Target, guanylate kinase from Xylella fastidiosa: MRGTLYIVSASSGTGKSSIVNATLERDQQIALSISFTSRQPRPNERHAQHYYFVSADEFQRMIEAGDFFEYALVHGDWKGTARQSVEPQLAAGHDVLLEIDWQGARQVRSKIPDAISIFILPPSRAALEERLRKRGQDSEEVIHLRLAAAHEEMAHYDEFDYTIINEHFETAVSEMSAIFTASRLRRQTQKIRHANLIQTLLTP

Starting design, a 72-residue minibinder: MVNVRFSAEEVVLLRKREEGDLERGLRRVADFLASRGYTLDSENGFYFEMSLEDAQEASRLIRELLEALRRQ

This is the structural model for those sequences.
């Protein structure tokens, strides 16, 4: 039976990666998809753990071969979700989670309309602004543009199936876990997973 | 079509433009964007949809800009 694809998006400053990581520690049925990138690894990053690091030329050949569900040029470097990072896991019955932005989410949903999508919002404008200011010695102009970019991203929240407000971290983790659990309880999924039990129960 | 995203820092640099190697790299990116009708503004200034050919050219020009930044 095919696994479920999940998409999680958010604007900067919402704590998306922390919520996802904590949720996946609790739910071993979901694998995080490892993205491809043409940027150089940072000192604490490892190939096939954080990203598949490839050259720009290799990335371009993958584009031409149709190897990506979604890809983009991000801050001068290519980034994308390859079919090979997703399809074999879904075919094996494993659930897969993509952390991608709203534009990538549109591309994936056009190809996999059954994907379940989640958008995470901050609890207030003040909380968002505070989190964006804590990132160091940035000028007011840069902070202003980061707020504008975050607002642009949040304006697309209603394209997603679910919305989580991250006011309390543990609540947000529980809410994401509940979405995964509820998805697995759907009639179509349970009918296949427990076909032998159900056949037994329904046999006169 | 290819999604292209600029960082806030890149937008600031492209709007200001300066002299030397950095200015030359910034001018090339800005001129490319303008020649193809891509506009930086506060509502849509970070996210673009480009043809694959345009995105490939943007990638090359941005890499050259980043090289110029490293030399400073």

The target site centres on strands and a loop running from Tyr71 to Trp78. Around them lie Gln60, Asp101, Gln103 and a helical stretch that mixes nonpolar Val142, Leu145 and Ala149 with charged Glu141, Arg146 and Glu153. All structures and changes in binding here come from computation, not measurement. Mutations are always in the binder, and residues numbered above 72 always belong to the target. Each candidate is compared with its parent, the best design so far.

The first candidate changes Glu10 to Gln in helix 1 and Gln56 to Ile in helix 3. The starting design cannot be placed reliably, so its contacts are unknown. The prediction is a large improvement, and this becomes the parent. Gln10 rests on target His75 and hydrogen-bonds to its backbone, while Ile56 lies against target Gln60. Removing a charge, adding nonpolar surface, or both may settle the binder.

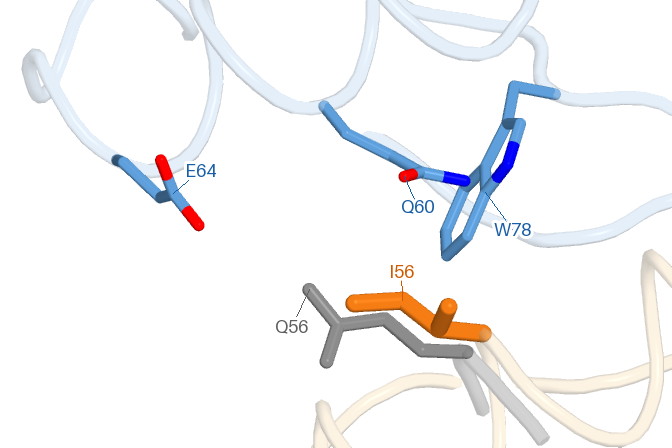
Gln56 to Ile, with the old side chain gray, the new one orange, and target Gln60, Glu64 and Trp78 blue. Only one of the repeated predictions is pictured each time, with dashes for its possible hydrogen bonds; only those that persist from model to model count as bonds in the text.

Glu19 to Ser and Asn44 to Ser alter loop residues with no lasting target contact. The pair slightly weakens predicted binding and is dropped. Neither serine reaches the target. Binder Arg5 and Arg63 lose salt bridges to Glu153 and Asp77 respectively, with no evident link to the mutations.

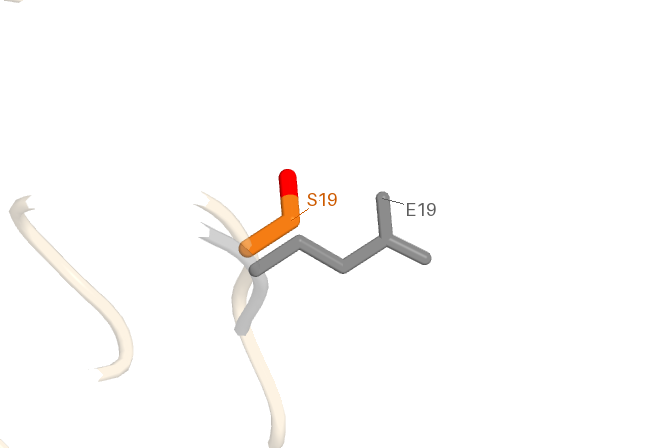
Glu19 to Ser, with no target residue near enough to draw.

Thr39 to Ser and Asp41 to Ser in a loop accompany Phe48 to Tyr in strand 2, all without steady target contacts. This variant is predicted to bind less favorably than the parent. The new residues also stay off the target, so the cost may arise within the binder's fold.

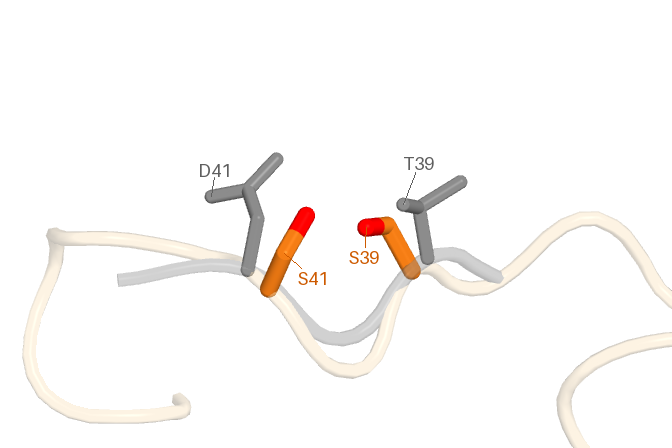
Thr39 to Ser and Asp41 to Ser, with no target residue in range.

Val12 to Lys replaces a helix 1 contact with Glu141 and Val142, and Phe46 to Trp enlarges a loop residue lying on Leu145 and Ala149. A large impairment is predicted. Both keep their partners, Lys12 adds a hydrogen bond to Ser139, and Trp46 reaches Ala148. Binder Arg63 loses its salt bridge, but the contacts do not explain so large a drop.

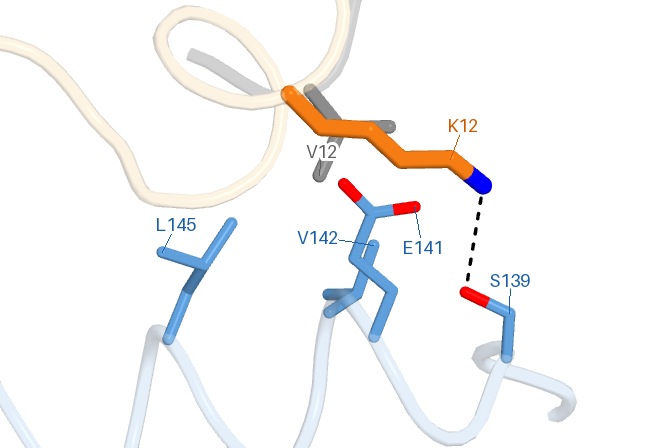
Val12 to Lys beside target Ser139, Glu141, Val142 and Leu145.

Asn3 to Tyr comes with Glu9 to Tyr. Asn3, in strand 1, pairs with the Leu73 backbone and hydrogen-bonds to Gln103. Glu9, in helix 1, touches Val142 and bridges to Arg146, though it sits near acidic Asp138. Predicted binding is essentially unchanged, and the parent stays. Tyr3 keeps the pairing and lies on Gln103 and Gln107, while Tyr9 leaves the interface. Relief of charge repulsion may offset the lost bridge.

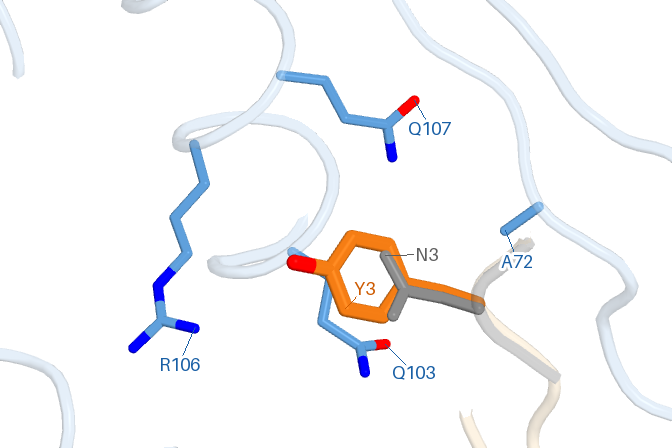
Asn3 to Tyr near target Ala72, Gln103, Arg106 and Gln107.

Gln10 to Asn shortens the residue bonded to the His75 backbone, and Tyr47 to Asn removes a strand 2 ring that touches Glu152 and hydrogen-bonds to Glu153. The variant is expected to bind far less favorably than the parent. Asn10 bonds to His75 but no longer to its backbone, and Asn47 touches only Gln103. Lost reach at either position could be responsible.

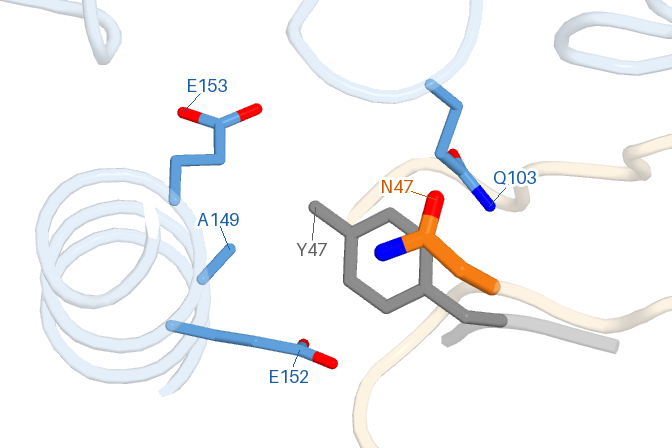
Tyr47 to Asn near target Gln103, Ala149, Glu152 and Glu153.

Val2 to Met, at a strand 1 contact with target Tyr71 and Trp78, joins Glu9 to Leu and Tyr47 to Leu, which replace partners of Arg146 and Glu153. The probable result is a large impairment. Met2 adds target Ala72 and Leu73, but both leucines merely graze the surface. Their lost polar bonds may outweigh the extra packing.

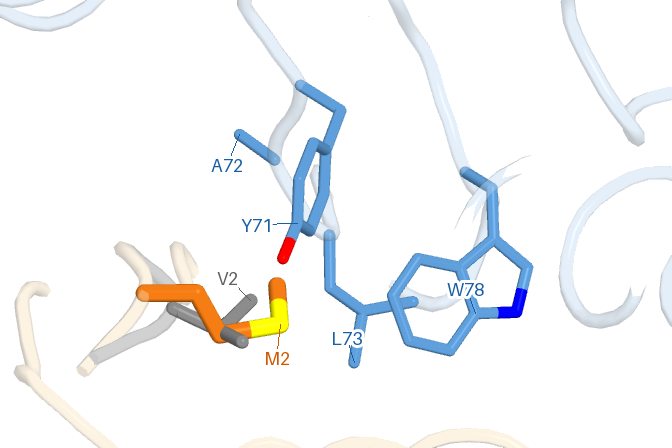
Val2 to Met against target Tyr71, Ala72, Leu73 and Trp78.

Arg5 to Tyr is paired with Val12 to Tyr. Arg5, in strand 1, makes backbone bonds to Leu73 and His75 and salt bridges to Asp101 and Glu153; Val12 touches Glu141 and Val142. The pair has no clear effect on computed binding and is not kept. Tyr12 retains valine's partners. Tyr5 keeps the backbone bonds, covers target Ala72 and Val74, and hydrogen-bonds to Asp101 and Gln103, plausibly compensating for the bridges.

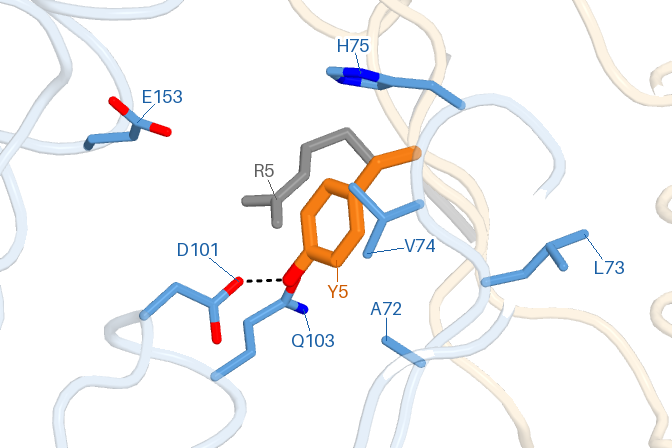
Arg5 to Tyr among target Val74, Asp101, Gln103 and Glu153.

Glu19 to Ser returns, now with Arg28 to Ala and Ala30 to Leu in helix 2. None of the old residues holds the target. This variant is predicted to bind more favorably and becomes the parent. The new residues make no steady target contacts either, so the interface offers no explanation. A steadier fold is one possibility.

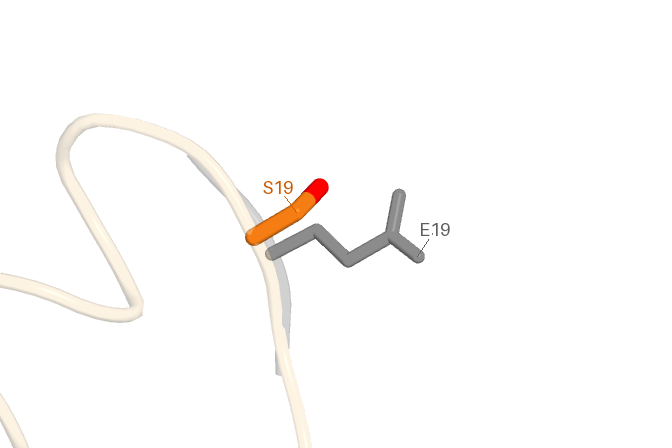
Glu19 to Ser, too far from the target for any of its residues to appear.

Val4 to Tyr, Arg5 to Leu and Phe46 to Tyr replace a strand 1 contact with Leu73, the doubly bridged arginine, and the ring on Leu145 and Ala149. The prediction is a large impairment. Tyr4 now pairs with the His75 backbone and Leu5 with Gly76, while binder Asn3 loses its pairing and Tyr46 keeps only Leu145. The strand appears to slip out of register.

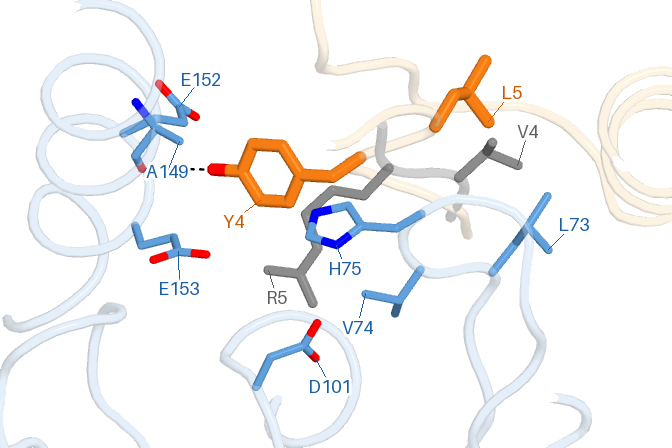
Arg5 to Leu and Val4 to Tyr near target Leu73, His75, Asp101 and Glu153.

Asn3 to Ile removes an amide bonded to Gln103, and Ala8 to Trp enlarges a helix 1 contact with Leu145 and Arg146. Predicted binding hardly moves, so the parent stays. Ile3 keeps the backbone pairing and touches target Ala72 and Gln103, while Trp8 rests on Leu145. At position 3 the backbone seems to matter more than the side chain.

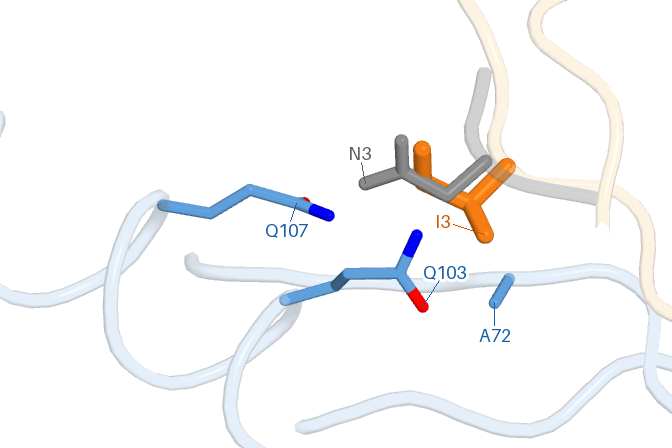
Asn3 to Ile beside target Ala72, Gln103 and Gln107.

Gln10 to Glu and Ile56 to Glu put charges against target His75 and Gln60. With them comes Ser59 to Phe in helix 3, where serine touches Leu73 and hydrogen-bonds to the Gly76 backbone. The variant is computed to bind far less favorably. The pose shifts: Glu10 bonds to His75 but no longer to its backbone, Glu56 scarcely reaches target Gln60, and Phe59 covers Leu73, His75 and Gly76 without a hydrogen bond. Undoing both early mutations may contribute.

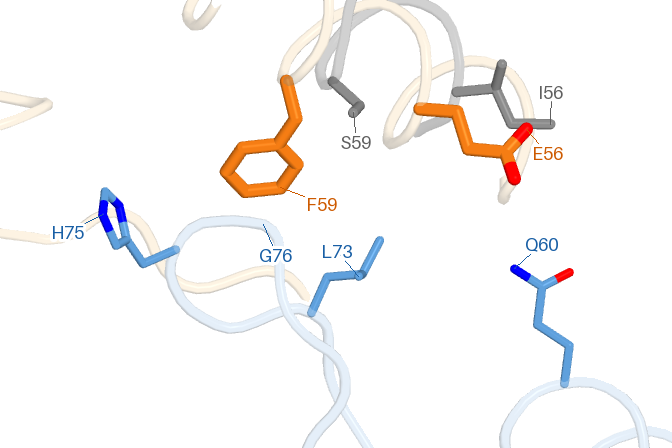
Ser59 to Phe and Ile56 to Glu near target Gln60, Leu73, His75 and Gly76, with the old binder overlaid on the new pose.

Ala8 to Glu and Ala55 to Met enlarge small residues, the first facing Leu145 and Arg146, the second facing Trp78 from helix 3. A large impairment is expected. Glu8 keeps its partners but forms no salt bridge. Met55 spreads onto target Tyr71 and Ala72 as binder Val2 loses its usual contacts, which suggests crowding.

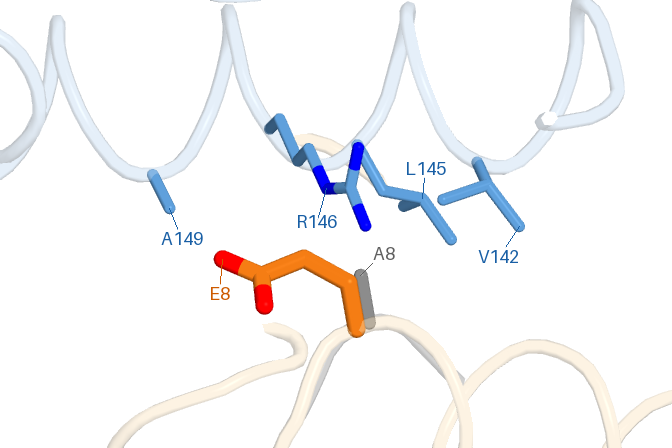
Ala8 to Glu facing target Val142, Leu145, Arg146 and Ala149.

Asn3 to Glu and Ser59 to Tyr replace the hydrogen-bond partners of Gln103 and Gly76. They leave computed binding about the same and are not kept. Glu3 preserves the backbone pairing but approaches acidic Asp101. Tyr59 lies on target Ala56, Leu73 and Trp78, and this packing may repay the lost bonds.

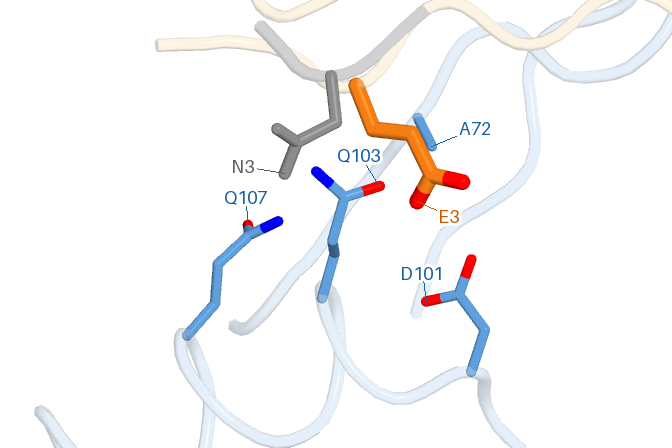
Asn3 to Glu near target Ala72, Asp101, Gln103 and Gln107.

Arg5 to Gln, Val11 to Gln and Ile62 to Gln replace the bridging arginine and nonpolar helix contacts with Leu145 and Gly76. This variant is predicted to bind far less favorably. The strand stays paired and Gln11 and Gln62 keep their partners, but position 5 loses its bridges and binder Gln10 releases His75. Those losses, or the cost of burying polar groups, may be the cause.

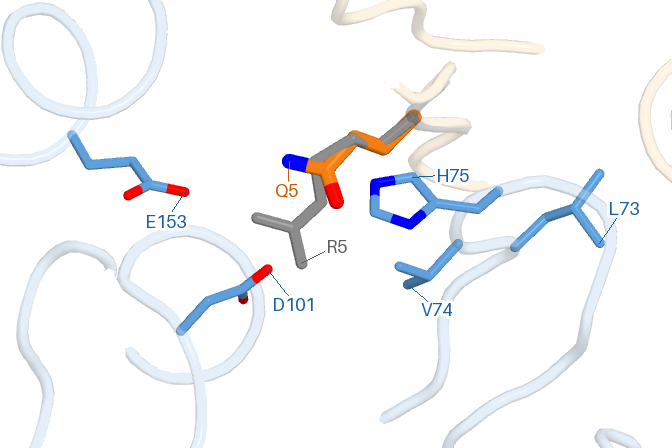
Arg5 to Gln among target Val74, His75, Asp101 and Glu153.

Ala8 to Pro and Glu9 to Asp alter helix 1 where it meets Val142, Leu145 and Arg146, while Arg17 to Ile changes a loop residue off the interface. The prediction is a large impairment. No reliable placement remains, so there are no contacts to compare. Proline may distort the helix, or aspartate may be too short for Arg146 while still repelling Asp138.

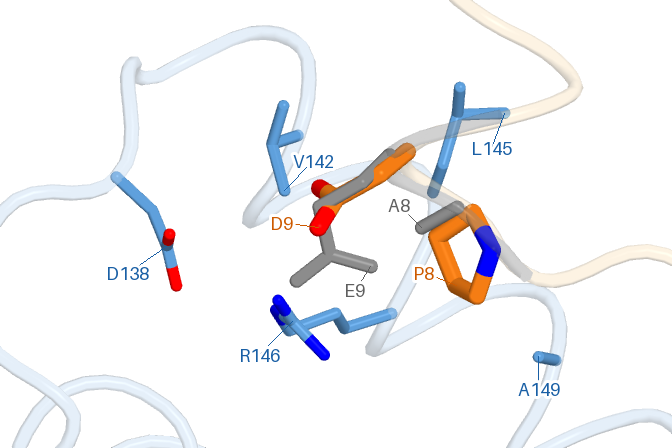
Ala8 to Pro and Glu9 to Asp with target Asp138, Val142, Leu145 and Arg146.

Arg5 to Asp reverses the charge facing Asp101 and Glu153, and Ile56 to Asn makes the contact with target Gln60 polar. Together they greatly weaken predicted binding. Asp5 keeps its backbone bonds but probably repels Asp101, and Asn56 trades packing for a hydrogen bond that may be worth less.

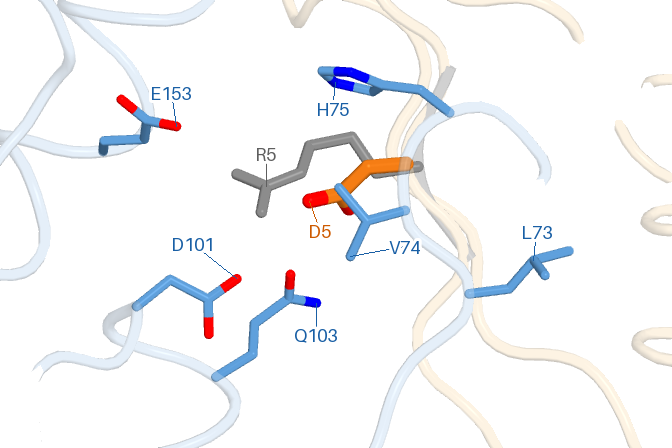
Arg5 to Asp near target His75, Asp101, Gln103 and Glu153.

Phe6 to Tyr changes a strand 1 residue that brushes His75, and Val11 to Leu changes one resting on Leu145. The variant is expected to bind less favorably than the parent. Tyr6 still only brushes His75, and Leu11 makes less contact with Leu145 despite its size. Valine's compact shape may fit better.

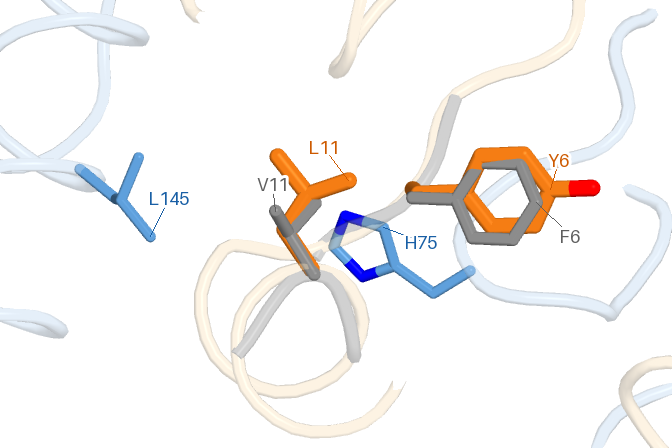
Val11 to Leu and Phe6 to Tyr with target His75 and Leu145.

Phe46 to Leu trims the contact with Leu145 and Ala149, and Ala58 to Leu extends a helix 3 residue that hardly reaches Leu73. This is a probable improvement, and both are kept. Leu46 retains only Ala149, Leu58 settles against Leu73, and binder Ala8 gains Val142. Better burial of Leu73 is a plausible reason, though neither mutation is tested alone.

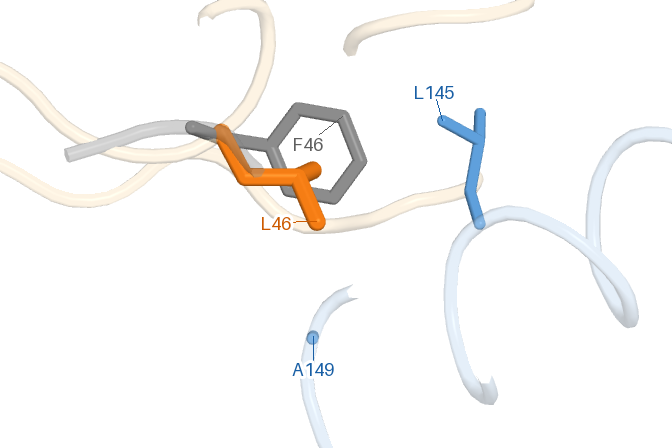
Phe46 to Leu beside target Leu145 and Ala149.

That candidate is the best overall and is predicted to bind far better than the start. It carries Glu10 to Gln, Glu19 to Ser, Arg28 to Ala, Ala30 to Leu, Phe46 to Leu, Gln56 to Ile and Ala58 to Leu.

Final design: MVNVRFSAEQVVLLRKRESGDLERGLRAVLDFLASRGYTLDSENGLYFEMSLEDAIELSRLIRELLEALRRQ

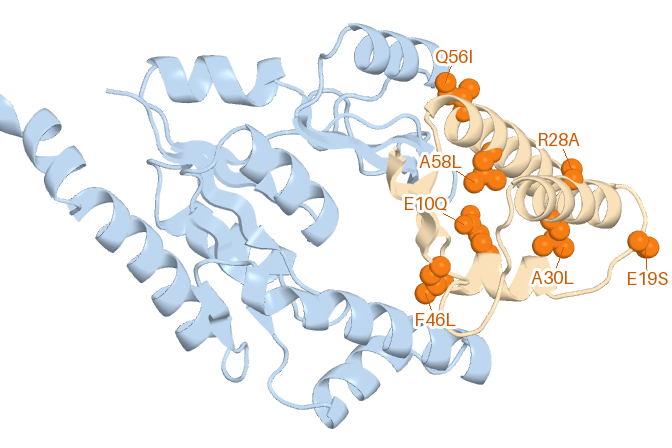
The final complex, with the target pale blue, the binder pale orange, and side chains that differ from the start as orange spheres.

The predictions favor a binder strand whose positions 3 and 5 pair with the backbone of target Leu73 and His75, flanked by compact valines at 2 and 4. Position 3 accepts varied side chains, while position 5 suits one that bonds to Asp101, either arginine or tyrosine. Neutral Gln10 reaches the His75 backbone, and Tyr47 reaches Glu153. Nonpolar Ala8, Val11, Val12 and Leu46 cover the target helix. In helix 3, the favored set is small Ala55 on Trp78, Ile56 on target Gln60, Leu58 on Leu73 and Ile62 on Gly76, with serine or tyrosine at 59.

The predictions disfavor shifting the strand register, acids at 5, 10 or 56, proline at 8, shorter residues at 10 or 47, and bulk at 4 or 55. Each of these warnings comes from mutations made in combination, so it marks a risk without isolating a cause.